# Fitting an antibody Fv to an Apibacter DUF433 protein

The target is a DUF433 domain-containing protein from Apibacter, possibly just one domain of it. Its site combines a short strand, helical surfaces and connecting loops.

Target: MNIKIKEEYISTIIGYNGSALPLGKRNNEELIILAEIAHNSNSEMLKNFFEEFPSIEEIKEFKAQDFIQKVKNVRSTKKKSQS

Starting Fv: VH: DVQLQESGPSLVKPSQTLSLTCSVTGDSVSSDFWSWIRKFPGNRLEYMGYVNDRGRTFYNPSLKSRISITRDTSKNQYYLDLNSVTTEDTATYYCANQLFDYWGQGTLVTVSA VL: DIVLTQSPATLSVTPGNSVSLSCRASQSVSNFLHWYQQKSHESPRLLIKFATTRESGIPSRFSGSGSGTDFTLSINSVETEDFGMYFCQQILLDLSTFGGGTKLEIK

Folding the sequences together gives this model.
Amino acid sequence: MNIKIKEEYISTIIGYNGSALPLGKRNNEELIILAEIAHNSNSEMLKNFFEEFPSIEEIKEFKAQDFIQKVKNVRSTKKKSQS
Amino acid sequence: DVQLQESGPSLVKPSQTLSLTCSVTGDSVSSDFWSWIRKFPGNRLEYMGYVNDRGRTFYNPSLKSRISITRDTSKNQYYLDLNSVTTEDTATYYCANQLFDYWGQGTLVTVSA
Amino acid sequence: DIVLTQSPATLSVTPGNSVSLSCRASQSVSNFLHWYQQKSHESPRLLIKFATTRESGIPSRFSGSGSGTDFTLSINSVETEDFGMYFCQQILLDLSTFGGGTKLEIK
């Protein structure tokens, strides 16, 4: 899954997660933190930063896949070459 | 270079509807969230609500039965209607964009018999 | 509703001195807090966005700090043009709320 910020907000600077970076410079883990804040507040204005706002289920799936990939990279295992 | 300008009557009688217009230049009303805020005598600010880029609205629950925010994309304007006003609705009314970096100059509306 | 409490209500200062203005939220707003200056008969002027980011064109003597529930606006070496009202605003919720303001006045 790919977390995308709307074009008009790529240069918007929000200071959270210990830094003040434009949203377009944030990695997926940082954008997921913002999406969780938006879910917890149920704010339409915060959800509006995202091209397609991820569901809670999509966030959980991303986190699970990211953890699995990091474990595989440590072991230098790469047997999942699928679409 | 976004500019917002409020317009409307400066005096409204109790029980009438307060109607204001925000004229937007330098951006499209269909491309952002557009807000109404008011400042009461005594410097208290109150967020009233917004209309978003898809025409959906949010209203402050304290106003929900009296407030309507609409837009006209062909005129590049959005509007505030506040029904059944009382003297407690006397305030300076402002329009602003989603990130609140652009505000109108404000218009004082007095509710008086 | 998220209540923002600003203190002090009035702050008297001699130009050239530095001041700090407080804004405290009744629950966490993360970094989703703005600071404004408002002079008589003018619209609010955005100074600091998202707690710490200075808006373009705002002098560097203004700075913001804090996150969560406790926020500070600092003005180093206050100038005569800085006197007026200062407000904080949370933008975390769709129901945005403002603090009661701090009046900065000449001592």

Nothing here has been made or assayed: all structures and binding outcomes are predictions. Numbering is sequential along each chain; binder residues are marked VH or VL, and unmarked residues are the target's. Each trial modifies the parent, the best design so far.

## Around Met45 and Ile14

Trial 1, VH p.Phe33Leu + VL p.Asp94His, underperforms in silico. In the parent, VH Phe33 (CDR-H1) packs against Glu44, Met45 and Asn48, while VL Asp94 (CDR-L3) hydrogen-bonds to the Glu44 and Met45 backbone. The variant has no reliable pose; losing either the broad ring or the carboxylate could be responsible.

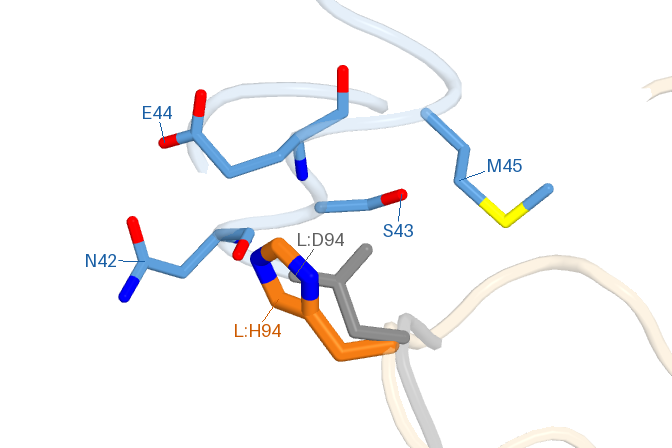
VL p.Asp94His near Glu44 and Met45, overlaid on the parent's pose, with the old side chain gray, the new one orange and target residues blue. Throughout, dashed lines are the polar contacts of just the one model drawn; only those that persist from model to model count as bonds in the text.

Trial 2 makes VL p.Phe50Met and underperforms the parent in silico. VL Phe50 (CDR-L2) rests on Ile14 of the strand, and with methionine the complex cannot be placed confidently. A rigid ring may cover Ile14 better than a flexible chain.

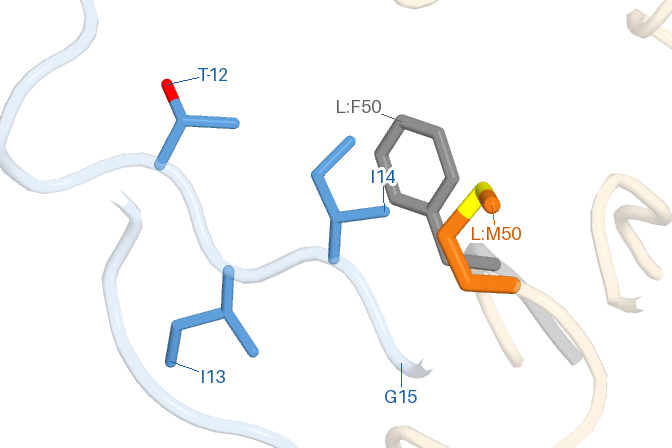
VL p.Phe50Met beside Ile14 and Gly15.

In trial 3, VH p.Phe100Ser + VL p.Phe50Val underperforms in silico. The parent's rings meet Met45, from CDR-H3, and Ile14, respectively. Both replacements offer less hydrophobic surface, which may explain the uncertain docking.

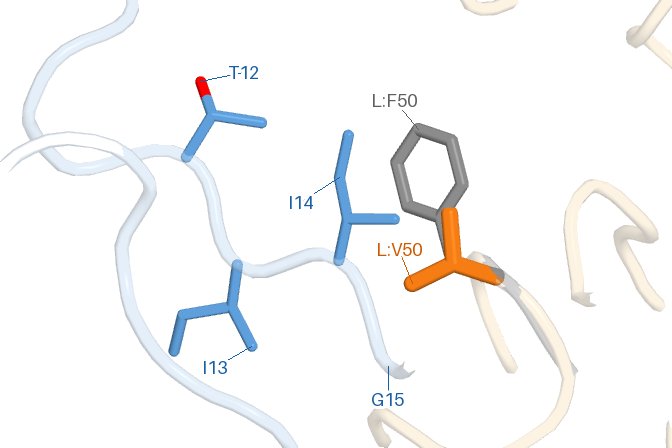
VL p.Phe50Val near Ile14, overlaid on the parent's pose.

With VL p.Phe50Ile + VL p.Asp94Phe, trial 4 underperforms in silico. No dependable model emerges. The ring on Ile14 is gone, and phenylalanine cannot accept the hydrogen bonds that VL Asp94 receives from the target's backbone.

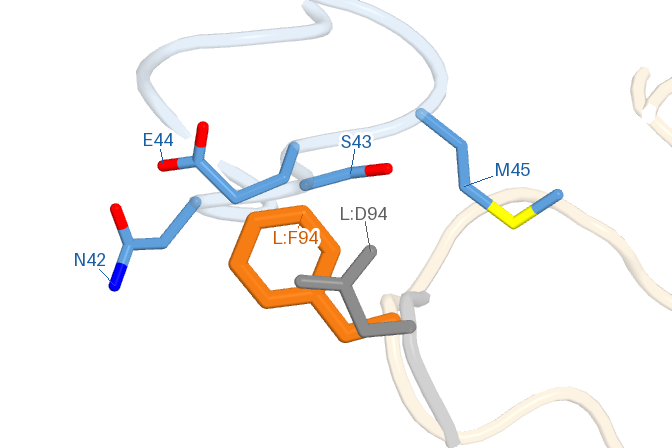
VL p.Asp94Phe near Glu44 and Met45, overlaid on the parent's pose.

Trial 5 combines VH p.Ser31Ile + VL p.Phe50Ile and underperforms in silico. VH Ser31 (CDR-H1) only grazes Glu8, so the ring lost from Ile14 is the likelier cause of the unresolved pose, though neither change is isolated.

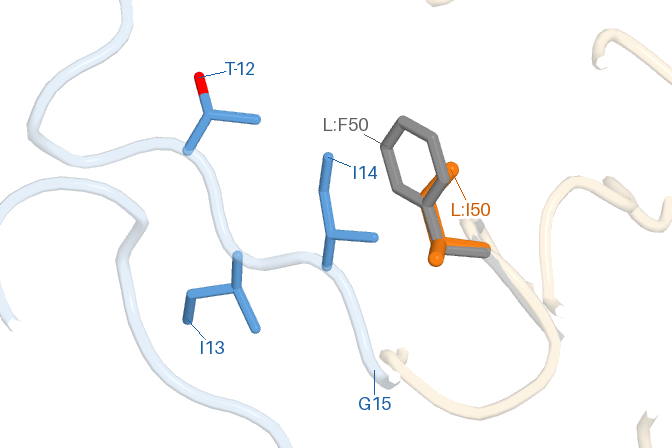
VL p.Phe50Ile near Ile14, overlaid on the parent's pose.

VH p.Tyr50Ser + VL p.Phe50Met, trial 6, underperforms in silico. VH Tyr50 (CDR-H2) leans on Met45 in the parent, and the variant's placement is unclear. Since the VL change is unfavorable alone, this says little about the serine.

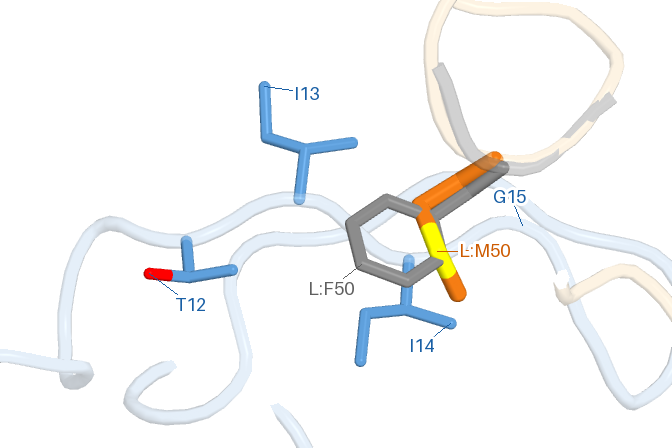
VL p.Phe50Met near Ile14, overlaid on the parent's pose.

In trial 7, VH p.Tyr50His + VH p.Gln98Trp underperforms in silico. Both original residues touch Met45, and VH Gln98 (CDR-H3) also hydrogen-bonds to Tyr9, Asn48 and the Met45 backbone. The variant yields no trustworthy complex, perhaps because bulky tryptophan cannot reproduce that polar network.

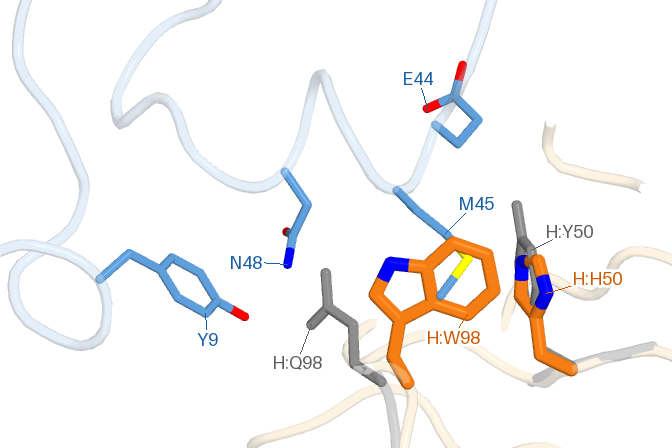
VH p.Tyr50His + VH p.Gln98Trp among Tyr9, Met45 and Asn48, overlaid on the parent's pose.

Trial 8, VH p.Phe33Tyr, underperforms in silico. Adding just a hydroxyl leaves the binding mode uncertain. The ring's seat against Glu44, Met45 and Asn48 may lack room or a partner for that group.

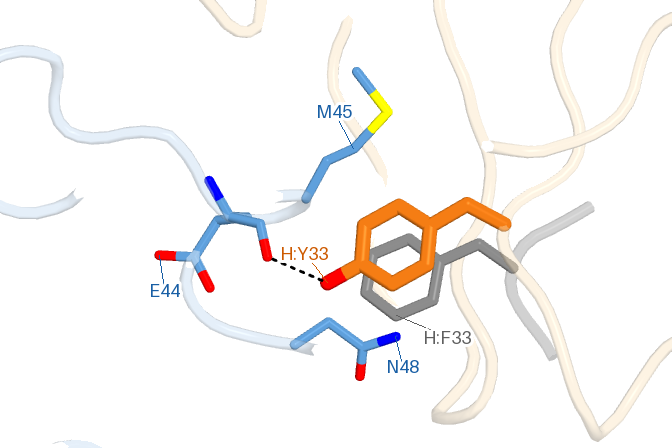
VH p.Phe33Tyr beside Glu44, Met45 and Asn48.

Making VH p.Leu99Val in trial 9 gives a design that underperforms in silico. VH Leu99 (CDR-H3) reaches Phe49, whereas the valine variant has no convincing pose. Shorter and branched nearer the backbone, valine may not span the gap.

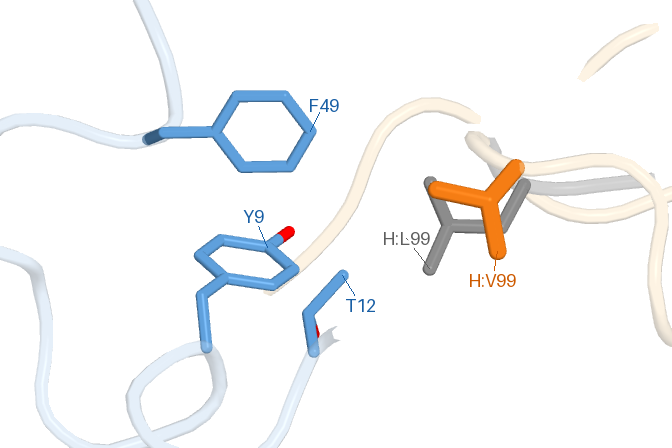
VH p.Leu99Val near Tyr9 and Phe49.

## CDR-H1 and the aromatic contacts

Trial 10, VH p.Ser31Lys + VH p.Asp32Gly, outperforms the parent in silico by a wide margin and replaces it. VH Lys31 grazes Glu8 as serine did; VH Gly32 keeps aspartate's faint touch on Tyr9 and also brushes Asn48. Elsewhere, VL Asn31 stops packing on Gly15. These contacts do not explain the gain. A more positive loop near acidic Glu8, or glycine's backbone freedom, might.

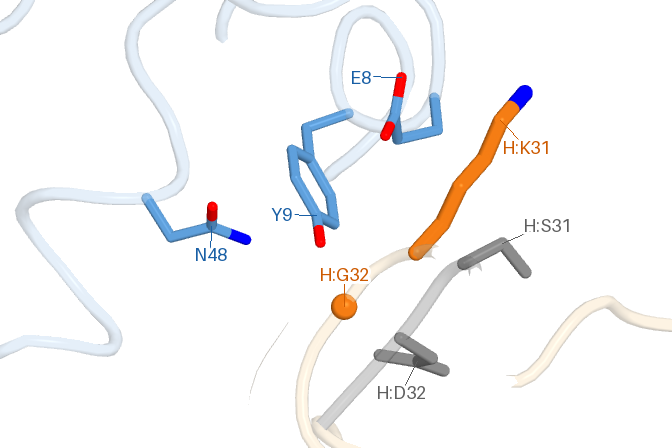
VH p.Ser31Lys + VH p.Asp32Gly near Glu8, Tyr9 and Asn48.

Against this new parent, trial 11, VH p.Tyr50Met + VL p.Phe32Ile, underperforms heavily in silico. VH Tyr50 now only skims Glu44, but VL Phe32 (CDR-L1) nestles among Ile14, Ile37 and Leu46. The variant cannot be docked reliably, plausibly because isoleucine underfills that hydrophobic patch.

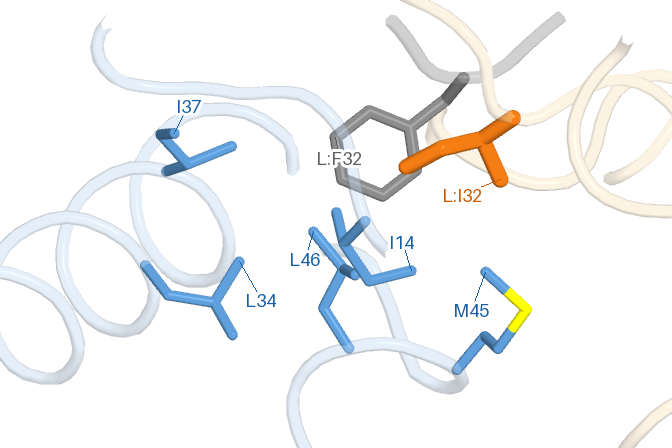
VL p.Phe32Ile among Ile14, Ile37 and Leu46.

Trial 12 pairs VH p.Lys31Ala + VH p.Phe33Tyr and greatly underperforms in silico. It removes the positive charge near Glu8 and again puts a hydroxyl on the ring facing Met45, leaving the pose unsettled. The tyrosine was unfavorable alone, so lysine's value remains unknown.

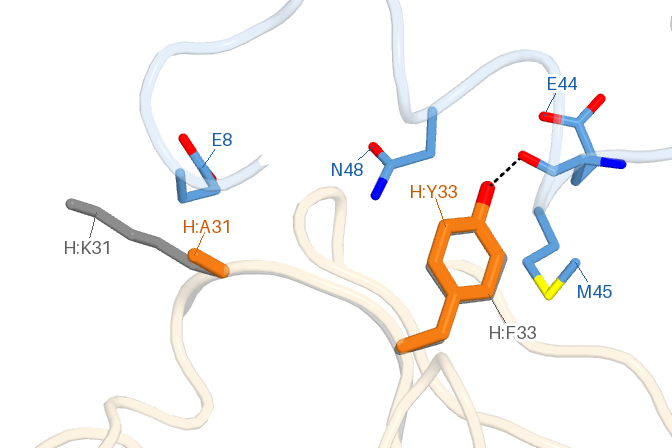
VH p.Lys31Ala + VH p.Phe33Tyr near Glu8, Glu44, Met45 and Asn48.

## Along CDR-L1 and CDR-L3

Trial 13, VL p.Asn31Gly, outperforms the parent in silico and is carried forward. This CDR-L1 asparagine brushes Gly15 and Tyr16; glycine brushes only Gly15. Elsewhere, VL Phe50 gains packing on Gly15, VH Leu99 moves from Phe49 to Ile14, and VH Gln98 packs on Tyr9 while losing its hydrogen bond to Asn48. Dropping a poorly engaged side chain may let the Fv settle better against the strand.

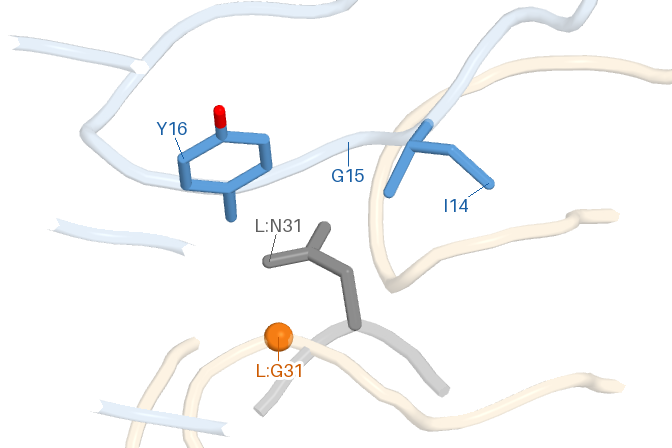
VL p.Asn31Gly beside Gly15 and Tyr16.

In trial 14, VL p.Leu93Arg + VL p.Asp94Ser underperforms sharply in silico. Arginine packs on Ser41 as leucine did, but serine merely skims Asn42 and Glu44, giving up aspartate's packing and backbone hydrogen bond at Glu44. That loss is the likelier cause: a carboxylate suits the exposed backbone amides typical of a helix's first turn.

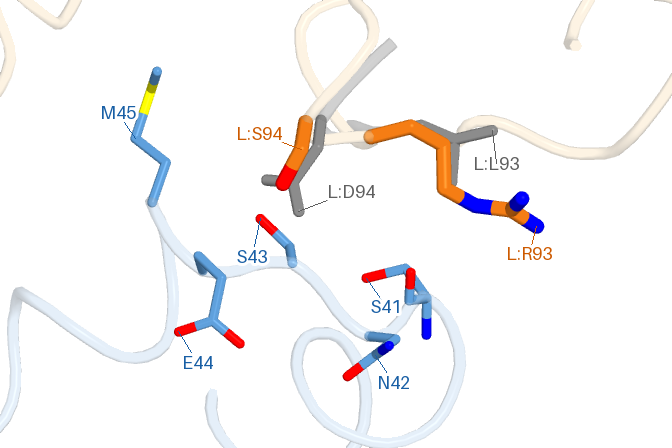
VL p.Leu93Arg + VL p.Asp94Ser along Ser41, Asn42 and Glu44.

With VH p.Phe33Gln + VL p.Leu93Ile, trial 15 underperforms in silico by a large margin. Isoleucine keeps the Ser41 contact, while glutamine retains Met45 but loses the ring's packing on Glu44 and Asn48. VH Tyr50 gains packing on Glu44, VH Arg56 a salt bridge to it, and VL Ile91 packing on Met45. These additions apparently cannot make up for what is lost.

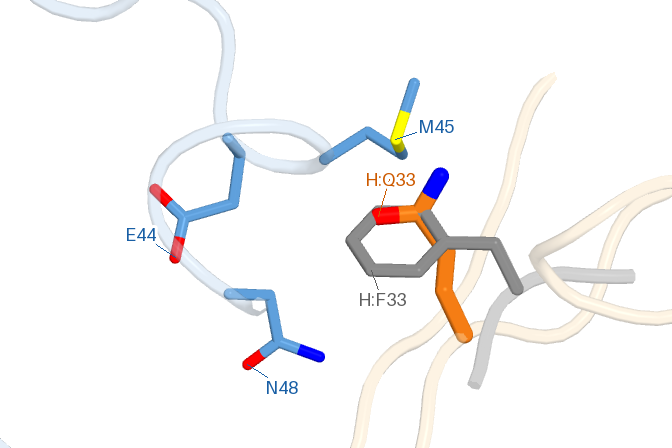
VH p.Phe33Gln beside Glu44, Met45 and Asn48.

Trial 16, VL p.Ser30Tyr + VL p.Gly31Glu, outperforms the parent in silico and takes its place. VL Tyr30 packs on Ile37, which serine hardly reached. Where glycine only brushed Gly15, VL Glu31 lies against Tyr16 and hydrogen-bonds to the Asn17 and Gly18 backbone. Glutamate's length probably lets it reach a loop that asparagine did not, though either change could supply the gain.

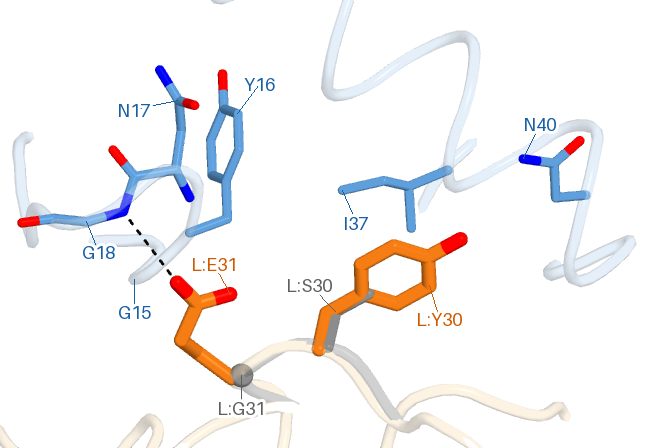
VL p.Ser30Tyr + VL p.Gly31Glu near Tyr16, Asn17, Gly18 and Ile37.

VL p.Glu31Ile + VL p.Asp94Phe, trial 17, underperforms severely in silico. Hydrophobic side chains replace the carboxylates that hold the backbone at Asn17 and Gly18 and at Glu44. No credible pose results, possibly because those backbone groups lose their partners.

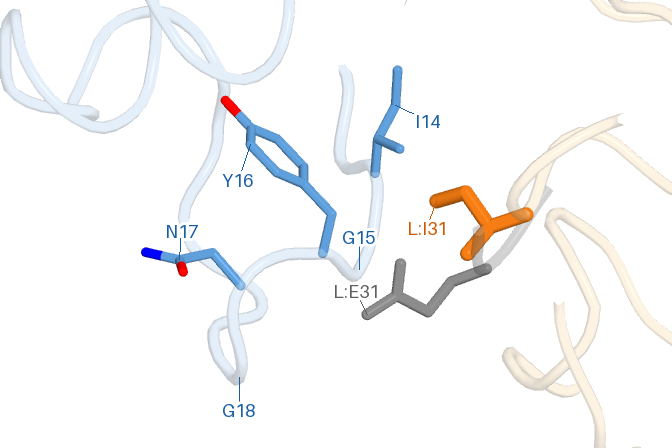
VL p.Glu31Ile near Tyr16, Asn17 and Gly18.

In trial 18, VH p.Gly32Ser + VL p.Phe32Asp strongly underperforms in silico. Serine grazes Tyr9 as glycine did. Aspartate, however, hardly meets Ile37 and Leu46, where phenylalanine packed on both plus Ile14 and Tyr16. VH Gln98 also loses its packing on Tyr9, and VH Leu99 on Ile14 and Met45. A short, charged side chain in this hydrophobic patch is the probable culprit.

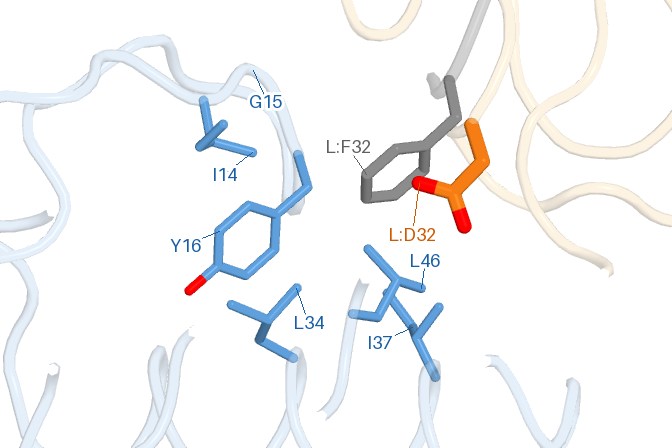
VL p.Phe32Asp among Ile14, Tyr16, Ile37 and Leu46.

## The whole interface

The best design comes from trial 16 and carries VH p.Ser31Lys + VH p.Asp32Gly + VL p.Ser30Tyr + VL p.Asn31Glu. It far outperforms the starting Fv in silico, and its interface is modelled with confidence.

Final Fv: VH: DVQLQESGPSLVKPSQTLSLTCSVTGDSVSKGFWSWIRKFPGNRLEYMGYVNDRGRTFYNPSLKSRISITRDTSKNQYYLDLNSVTTEDTATYYCANQLFDYWGQGTLVTVSA VL: DIVLTQSPATLSVTPGNSVSLSCRASQSVYEFLHWYQQKSHESPRLLIKFATTRESGIPSRFSGSGSGTDFTLSINSVETEDFGMYFCQQILLDLSTFGGGTKLEIK

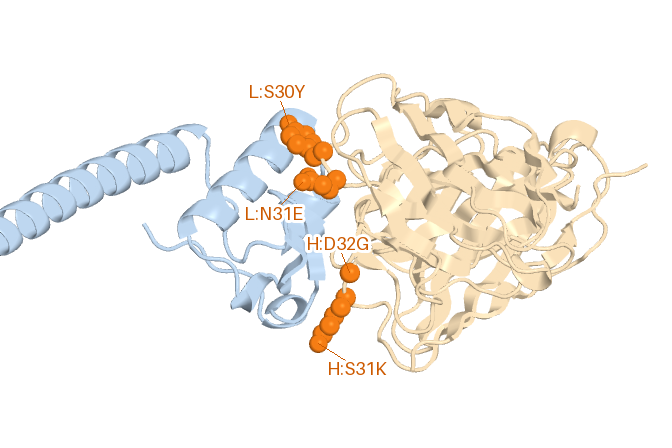
The final complex, with the target pale blue, the binder pale orange and side chains that differ from the start as orange spheres.

The predictions favor phenylalanine at three places: VH 33 against Glu44, Met45 and Asn48, VL 32 in the patch around Ile37 and Leu46, and VL 50 over Ile14. Between strand and helix, they favor VH Leu99 on Ile14 and Met45, with VH Gln98 hydrogen-bonding to Tyr9.

At the edges, the favored design offers carboxylates to the target's backbone, VL Glu31 at Asn17 and Gly18 and VL Asp94 at Glu44. VL Tyr30 covers Ile37, and VL Leu92 and VL Leu93 rest on Ser41. Near Glu8, VH Lys31 and VH Gly32 are favored as a pair; VH Asp53 hydrogen-bonds to Asn48 but still sits close to Glu8's like charge.

The predictions argue against shrinking the three rings or VH Leu99, adding a hydroxyl to VH Phe33, placing charge in the hydrophobic patch, or giving up the backbone-binding carboxylates. Only the cautions about VH Phe33, VL Phe50 and VH Leu99 have support from single changes; the others are inferred from pairs.